The starting design is a nanobody that sits against a patch of strands, helices and loops on an archaeal HAD family hydrolase. All structures and binding outcomes here are computed predictions, not measurements.

Target: MGRIEVVSFDMEGTLVDPGFSNLIWEEDIPRLYAEQRGIGLGAARERVLGEYTEVGEDRPEWYDVDYWFRRLGLPGDWRELLERRRDACRAYPEARGVLERLRDRHVLIVTSNTIREFLEVQLGDLDEFFAHVFSAPSDFGEVKKSTGFYLRICRMTGTAPTAMAHVGDHPRFDYEAPRQLGIEAFLLSRSGKDEGDHVVQDLREFERRLEMLEDPADR

Starting nanobody: QVQLQESGGGLVQAGGSLRLSCAASGITFSLNIMAWYRQTPGKQRERIAIILSRGGTNYVDSVKGRFTISRDDAKNTMYLQMNSLIPEDTAVYYCNLIYFGKYGVEEFWGRGTQVTVSS

Predicted complex (target, then binder):
Amino acid sequence: MGRIEVVSFDMEGTLVDPGFSNLIWEEDIPRLYAEQRGIGLGAARERVLGEYTEVGEDRPEWYDVDYWFRRLGLPGDWRELLERRRDACRAYPEARGVLERLRDRHVLIVTSNTIREFLEVQLGDLDEFFAHVFSAPSDFGEVKKSTGFYLRICRMTGTAPTAMAHVGDHPRFDYEAPRQLGIEAFLLSRSGKDEGDHVVQDLREFERRLEMLEDPADR
Amino acid sequence: QVQLQESGGGLVQAGGSLRLSCAASGITFSLNIMAWYRQTPGKQRERIAIILSRGGTNYVDSVKGRFTISRDDAKNTMYLQMNSLIPEDTAVYYCNLIYFGKYGVEEFWGRGTQVTVSS
């Protein structure tokens, strides 16, 4: 195994829990819709979540909160909504300690499917650990972390794919796509529902797996 | 209207040192990836050093250990310290900036500065 120079992290489900985003998308937006249309919250939630499903995660609009405010006819400034929910952001307990230990021997980056405004609010104090934060939708107009996306990241950081490791919780975007380039990819399964030699249950296990890849002479 | 201005090039004897500067104007420097490239006549432009927005760096093997890329975000300036220069380092050196803005990524280039290393 070669020495890993760059370690790439997904954000939601990996560094921070999805609670902030769940509140925005599944509670606050439906509440605004209910108020706008004069209907009950339950009916509004069903309608709004149905609209999300109709668009689907493969389209750019999925991550575009400005698009959803227009499509659903919602009043107000969605940026203020994000600020009001700042206190709902929660890093996973082990995240900071793992990042502190890894930064000494690795360049750390974030690679995410969410827009930059969400990244900025949710990373909070963890932001200090990262040499760069990449947003597929904000930076490149892409909704997927495709194999081409990871190749671009490798080129932009000057890193051979085999010298990069990546961890995230989506089988397609965080494991299958980066692995096609030879990136050392790990699927994070905090729920425990995924199985396989490439699966880790938290960032401490990821850190230990990363240590096993390193040449003992480099310690 | 982002502008990149290189300075610090010139003629130097082998074994000598130069420090190149790249001043950026028209942007906020904090969320950028910057790089130095060089080009000799008849060859493609080669990226030789990269610096990420918060200081992670990478170098090609031919300059590693001799060249150091750095940045000063307060001055919106990137540097390339070039030590132990050899005649093969003779080239036009270009500043490159990738800006991560509200509407996506934009790439900018300086006009280049000549470095000539005499034997």
């Amino acid at each position: 195994m070669g020495r890993i120079e760059v370690v790439s992290f997904d954000m939601e489900g990996t560094l921070v829990d999805p609670g902030f985003s769940n509140l925005i998308w599944e509670e606050d937006i439906p509440r605004l819709y209910a108020e706008q249309r004069g209907i009950g919250l339950g009916a509004a939630r069903e309608r709004v979540l149905g609209e999300y499903t109709e668009v689907g995660e493969d389209r750019p609009e999925w991550y575009d909160v400005d698009y959803w405010f227009r499509r659903l006819g919602l009043p107000g400034d969605w940026r203020e909504l994000l600020e009001r929910r700042r206190d709902a952001c929660r890093a996973y307990p082990e995240a900071r300690g793992v990042l502190e230990r890894l930064r000494d021997r690795h360049v750390l980056i974030v690679t995410s499917n969410t827009i930059r405004e969400f990244l900025e609010v949710q990373l909070g104090d963890l932001d200090e650990f990262f040499a760069h934060v990449f947003s597929a939708p904000s930076d490149f107009g892409e909704v997927k972390k495709s194999t081409g996306f990871y190749l671009r990241i490798c080129r932009m950081t000057g890193t051979a794919p085999t010298a990069m490791a990546h961890v995230g919780d989506h089988p397609r975007f965080d494991y299958e796509a980066p692995r096609q380039l030879g990136i050392e990819a790990f699927l994070l399964s905090r729920s425990g529902k995924d199985e396989g030699d490439h699966v880790v249950q938290d960032l401490r296990e990821f850190e230990r797996r990363l240590e096993m890849l390193e040449d003992p002479a480099d310690r | 209207q982002v502008q990149l201005q290189e300075s610090g090039g010139g003629l130097v004897q082998a074994g000598g040192s130069l420090r190149l500067s790249c001043a950026a104007s028209g942007i906020t420097f904090s969320l950028n990836i910057m790089a130095w490239y060089r080009q000799t006549p008849g060859k493609q432009r080669e990226r030789i050093a990269i610096i990420l927005s918060r200081g992670g760096t990478n170098y090609v093997d031919s300059v590693k250990g001799r060249f150091t890329i750095s940045r000063d975000d307060a001055k919106n300036t990137m540097y390339l310290q070039m030590n132990s220069l050899i005649p093969e380092d003779t080239a036009v050196y270009y500043c490159n900036l990738i800006y991560f803005g509200k509407y996506g990524v934009e790439e900018f280039w300086g006009r280049g500065t000549q470095v000539t290393v005499s034997s």

Numbering runs sequentially along each chain, not by an antibody scheme. The binder's Leu31 and Ile33 (CDR1) and Phe100 (CDR3) gather around target His132. In CDR2, Ser53 and Arg54 hydrogen-bond to the backbone of target Ala131, while CDR3 reaches the target's helical Asp139, Phe140 and Met156. Each mutant is made from, and compared with, the best design so far, called the parent.

Problem: Is binding to the target diminished in the I33V mutant?

Solution: Yes, predicted binding is greatly diminished. Ile33 rests against the target's strand residues His132 and Phe134. Valine, one carbon shorter, keeps only His132, suggesting that reaching Phe134 matters.

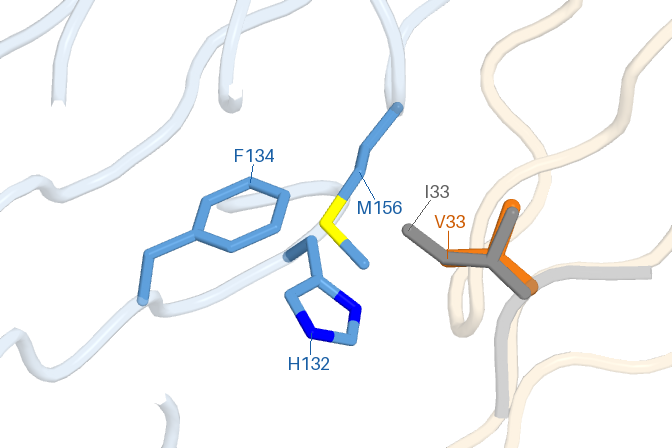
I33V beside target His132, Phe134 and Met156, with the old side chain gray, the new one orange and the target blue. These views use one predicted model apiece and draw its polar contacts as dashes; the text goes by what most predictions agree on, which may be fewer bonds.

Problem: Does binding survive L52R+G101E+G104N intact?

Solution: No, it weakens sharply in the model, leaving no reliable placement. In the parent, Leu52 lies against target Ala131 and Thr157, and both CDR3 glycines graze target Ser138. Burying a charge or crowding the loop could be responsible.

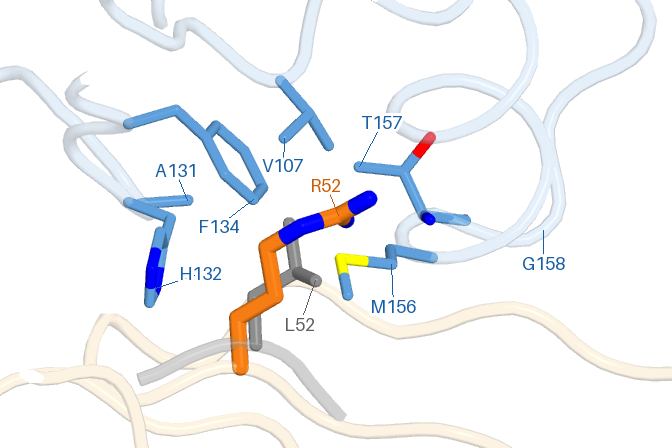
L52R, overlaid on the parent's pose, near target Ala131 and Thr157.

Problem: Is S53F+I98F harmful or helpful to the complex?

Solution: Neither; it is predicted to be roughly neutral, and the parent stays. Phe53 keeps the backbone pairing with target Ala131 but loses serine's other hydrogen bonds, to Ala131 and His132. Phe98 meets target Met156 as isoleucine does. Both edits may be tolerated, or their effects may cancel.

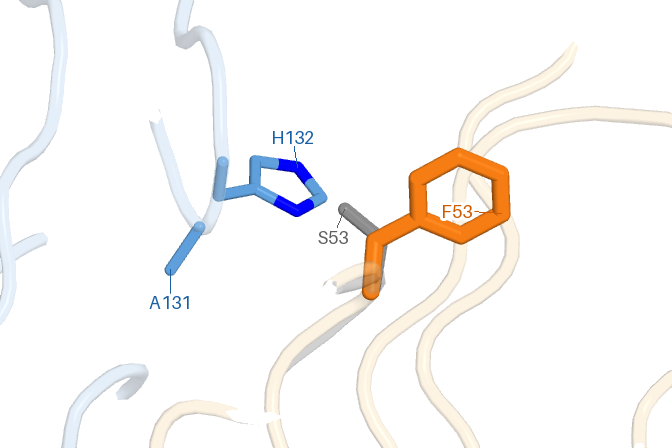
S53F beside target Ala131 and His132.

Problem: Evaluate R54W+V105Y: better binder, worse binder, or equivalent?

Solution: A far worse predicted binder, with no dependable docking. Arg54 forms a salt bridge with target Asp127 that tryptophan cannot make, and tyrosine may crowd Val105's spot against target Asp139 and Phe140.

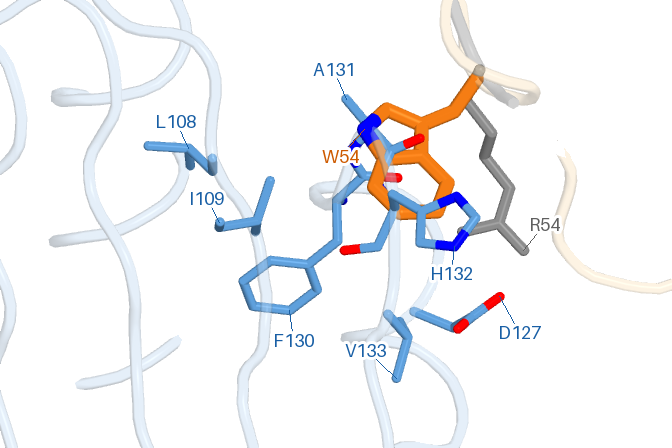
R54W, overlaid on the parent's pose, near target Asp127, Phe130 and Ala131.

Problem: Is binding diminished in the L31G mutant?

Solution: No, predicted binding is enhanced, and this mutant becomes the parent. Leu31 leans on target Arg116 and His132, whereas glycine only brushes His132. Less contact does not explain the gain; perhaps glycine lets CDR1 relax.

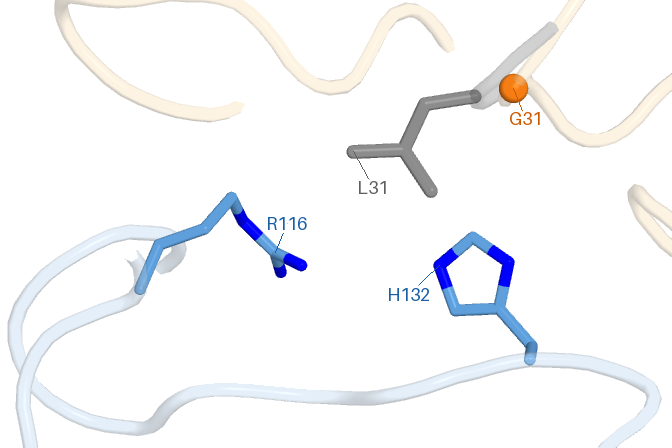
L31G beside target Arg116 and His132.

Problem: Does binding survive F100S intact?

Solution: No, it is predicted to weaken. Phe100 covers target His132, Phe134 and Asp139, while serine retains only Asp139. Nearby contacts shift, with binder Ile33 replacing Ile98 against target Met156, but apparently cannot make up for the missing ring.

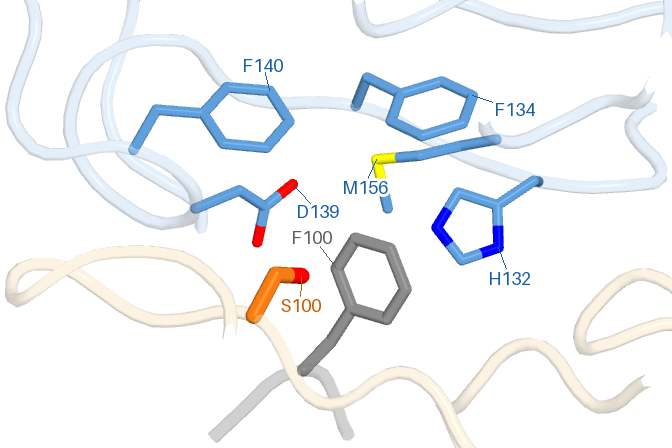
F100S beside target His132, Phe134 and Asp139.

Problem: Is G31L+S53L harmful or helpful to the complex?

Solution: Very harmful in the model, which cannot place the binder confidently. The mutant undoes the favorable glycine and removes Ser53's hydroxyl beside target Ala131 and His132. Yet Phe53 is tolerated alongside Leu31 in S53F+I98F, so the size of this loss is unexplained.

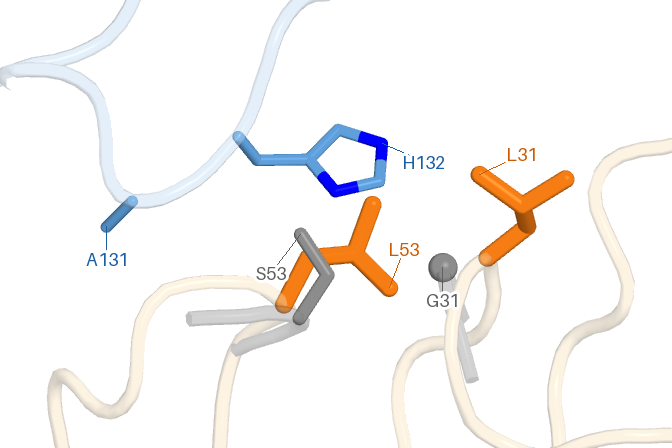
G31L+S53L, overlaid on the parent's pose, near target Ala131 and His132.

Problem: Evaluate G56D+F100W+V105A: better, worse, or equivalent?

Solution: Far worse by prediction, with an uncertain binding mode. Asp56 adds charge where CDR2 skims the target's nonpolar Val107 and Ala131. Trp100 enlarges a central ring, and Ala105 offers target Phe140 less surface. Any of these could contribute.

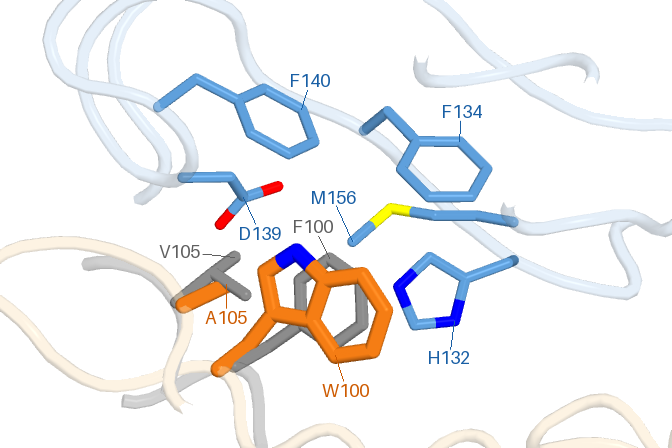
F100W+V105A beside target Phe134, Asp139 and Phe140.

Problem: Is binding diminished in the N58Y+F100Y mutant?

Solution: Yes, computed binding falls steeply, and no convincing complex emerges. In CDR2, Asn58 hydrogen-bonds to target Glu5 and the backbone of Gly158, an arrangement tyrosine may be too large to copy. Tyr100 may also bury a hydroxyl without a partner.

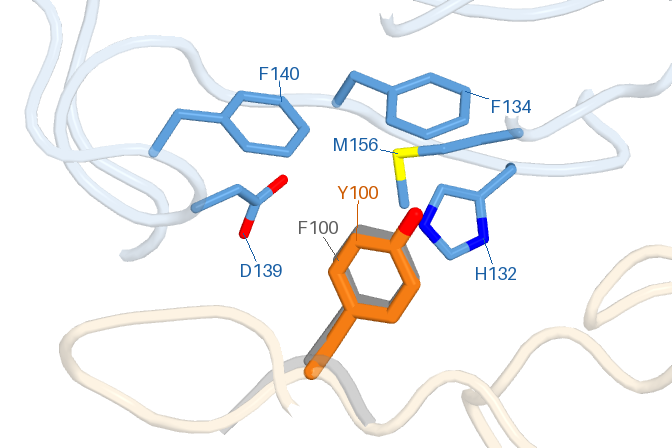
F100Y beside target His132, Phe134 and Asp139.

Problem: Does binding survive L52V+R54Y+N58F intact?

Solution: No, it is expected to weaken greatly, and the binder's position becomes unclear. The edits shorten the side chain facing target Thr157, remove the charge paired with target Asp127 and replace a hydrogen-bonding amide. Their separate costs are unknown.

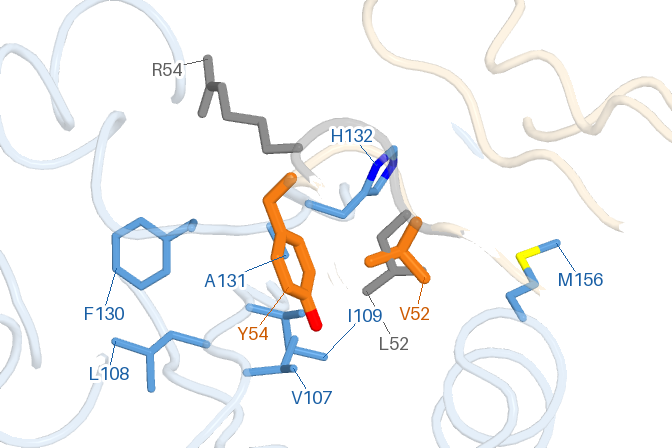
L52V+R54Y, overlaid on the parent's pose, near target Phe130, Ala131 and His132.

Problem: Is S30R+R54K+I98L harmful or helpful to the complex?

Solution: Helpful, by prediction, and all three edits carry forward. Lys54 preserves the salt bridge to target Asp127 and the bonds to the neighboring target backbone. Leu98 still meets target Met156, and CDR1 position 30 has no lasting contact before or after. Such similar contacts leave the gain unexplained.

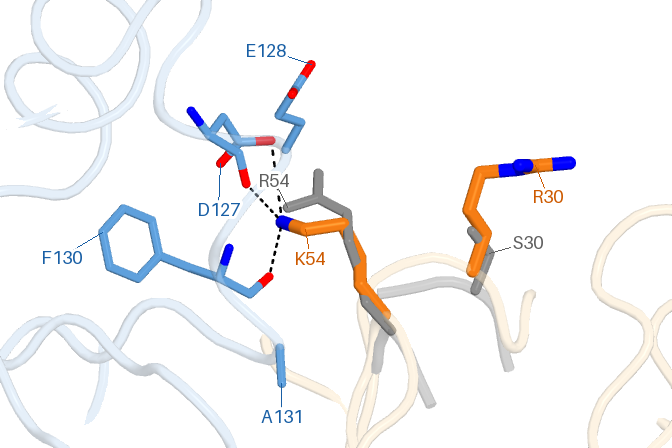
S30R+R54K, shown with target Asp127, Glu128, Phe130 and Ala131.

Problem: Evaluate G104S: better, worse, or equivalent?

Solution: Equivalent in the model, so the parent stays. Ser104 takes over Val105's backbone hydrogen bond to target Asp139, and binder Tyr103 gains bonds to target Asp64 and Ser138. CDR3 seems to trade one set of contacts for another.

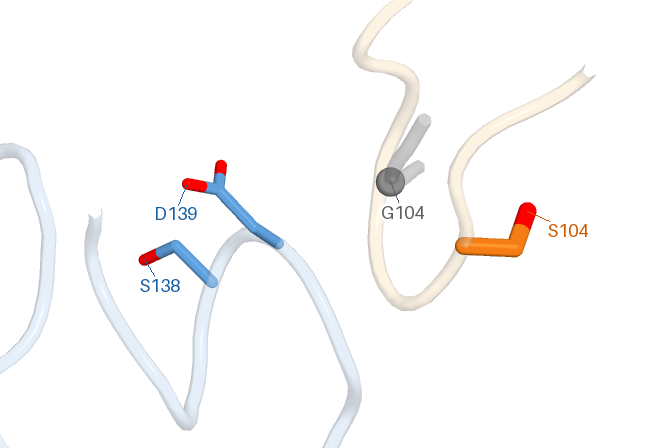
G104S beside target Ser138 and Asp139.

Problem: Is binding diminished in the G31I+K54R mutant?

Solution: Yes, predicted binding is diminished. Ile31 regains contact with target Arg116, and Arg54 keeps the bridge to target Asp127. The loss fits a preference for glycine at 31, although the arginine may share responsibility.

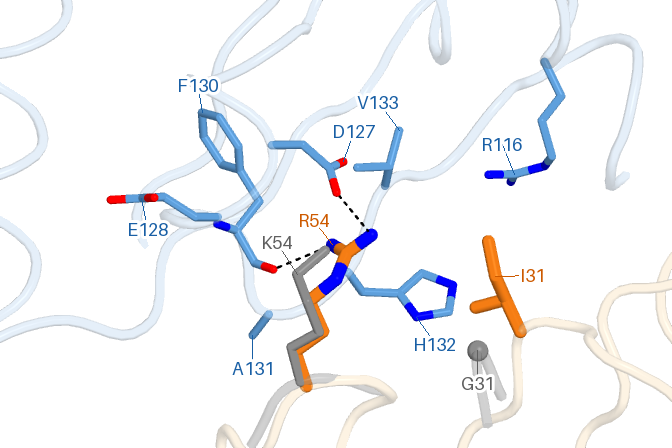
G31I+K54R beside target Arg116, Asp127 and His132.

Problem: Does binding survive M34I+I50L intact?

Solution: Yes, and it improves in the model, making this the parent. Leu50 in CDR2 rests on target Thr157 as isoleucine does, and CDR1 position 34 has no steady target contact either way. The contacts offer no explanation, though subtle repacking within the nanobody is possible.

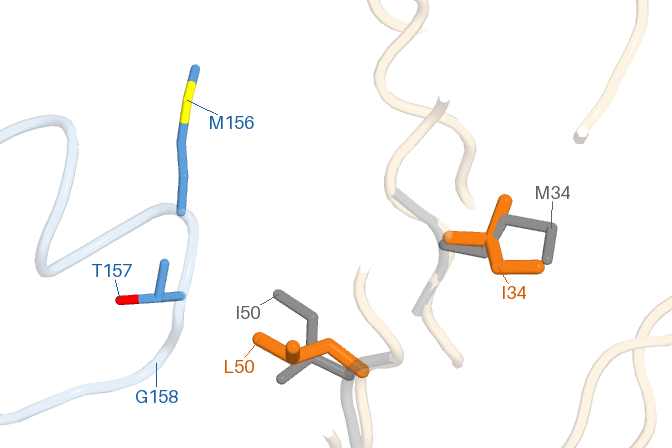
M34I+I50L, shown with target Met156, Thr157 and Gly158.

Problem: Is I33Q+F100L harmful or helpful to the complex?

Solution: Severely harmful by prediction, with no trustworthy arrangement. Ile33 and Phe100 both cover target His132 and Phe134. A polar glutamine and a smaller, nonaromatic leucine probably match that surface poorly.

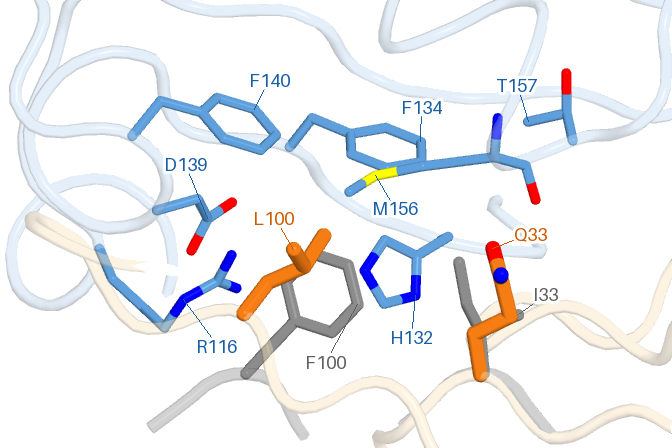
I33Q+F100L, overlaid on the parent's pose, near target His132 and Phe134.

Problem: Evaluate K54R+N58D+F100Y: better, worse, or equivalent?

Solution: Far worse as computed, without a settled placement. Arg54 is compatible with earlier parents, so suspicion falls on the other edits. Asp58 brings negative charge near target Gly158 and possibly Glu5, while Tyr100 adds a hydroxyl to the packed center.

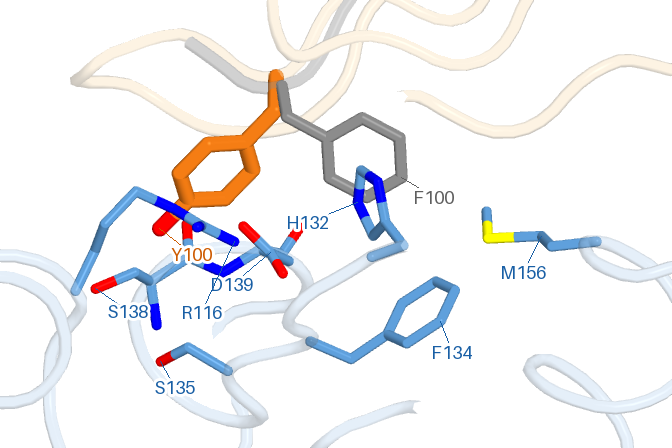
F100Y, overlaid on the parent's pose, near target His132, Phe134 and Asp139.

The best design overall carries S30R+L31G+M34I+I50L+R54K+I98L. It is predicted to bind far better than the start, with a confidently modelled interface.

Final nanobody: QVQLQESGGGLVQAGGSLRLSCAASGITFRGNIIAWYRQTPGKQRERIALILSKGGTNYVDSVKGRFTISRDDAKNTMYLQMNSLIPEDTAVYYCNLLYFGKYGVEEFWGRGTQVTVSS

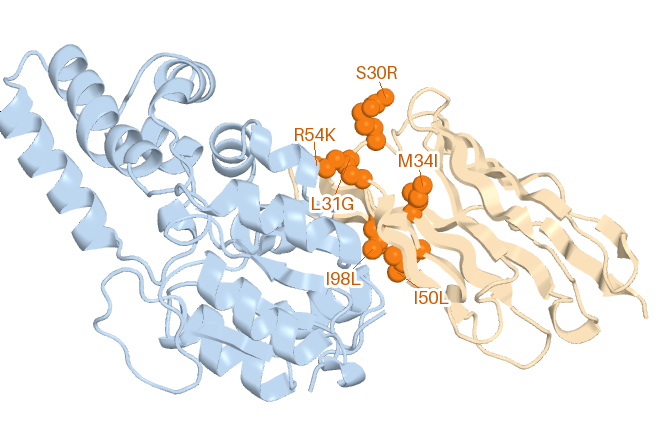
The final complex, with the target pale blue, the binder pale orange and side chains that differ from the start as orange spheres.

The predictions favor hydrophobic cover over target His132 and Phe134, supplied by binder Ile33 and Phe100; shrinking either alone is costly. Around that center they favor nonpolar side chains, with Leu50 and Leu52 on target Thr157, Leu98 on target Met156 and Val105 on target Phe140. Glycine is preferred at binder position 31.

The favored polar contacts come from a positive residue at binder position 54 facing target Asp127, backbone pairing with target Ala131 and Asp139, and binder Asn58 beside target Gly158, though the evidence for positions 54 and 58 comes only from combined edits. Designs fare better in the model when they avoid replacing Ile33 or Phe100, adding bulk at 31, placing charge at 52, 56 or 58, or putting aromatic rings at 54 or 58.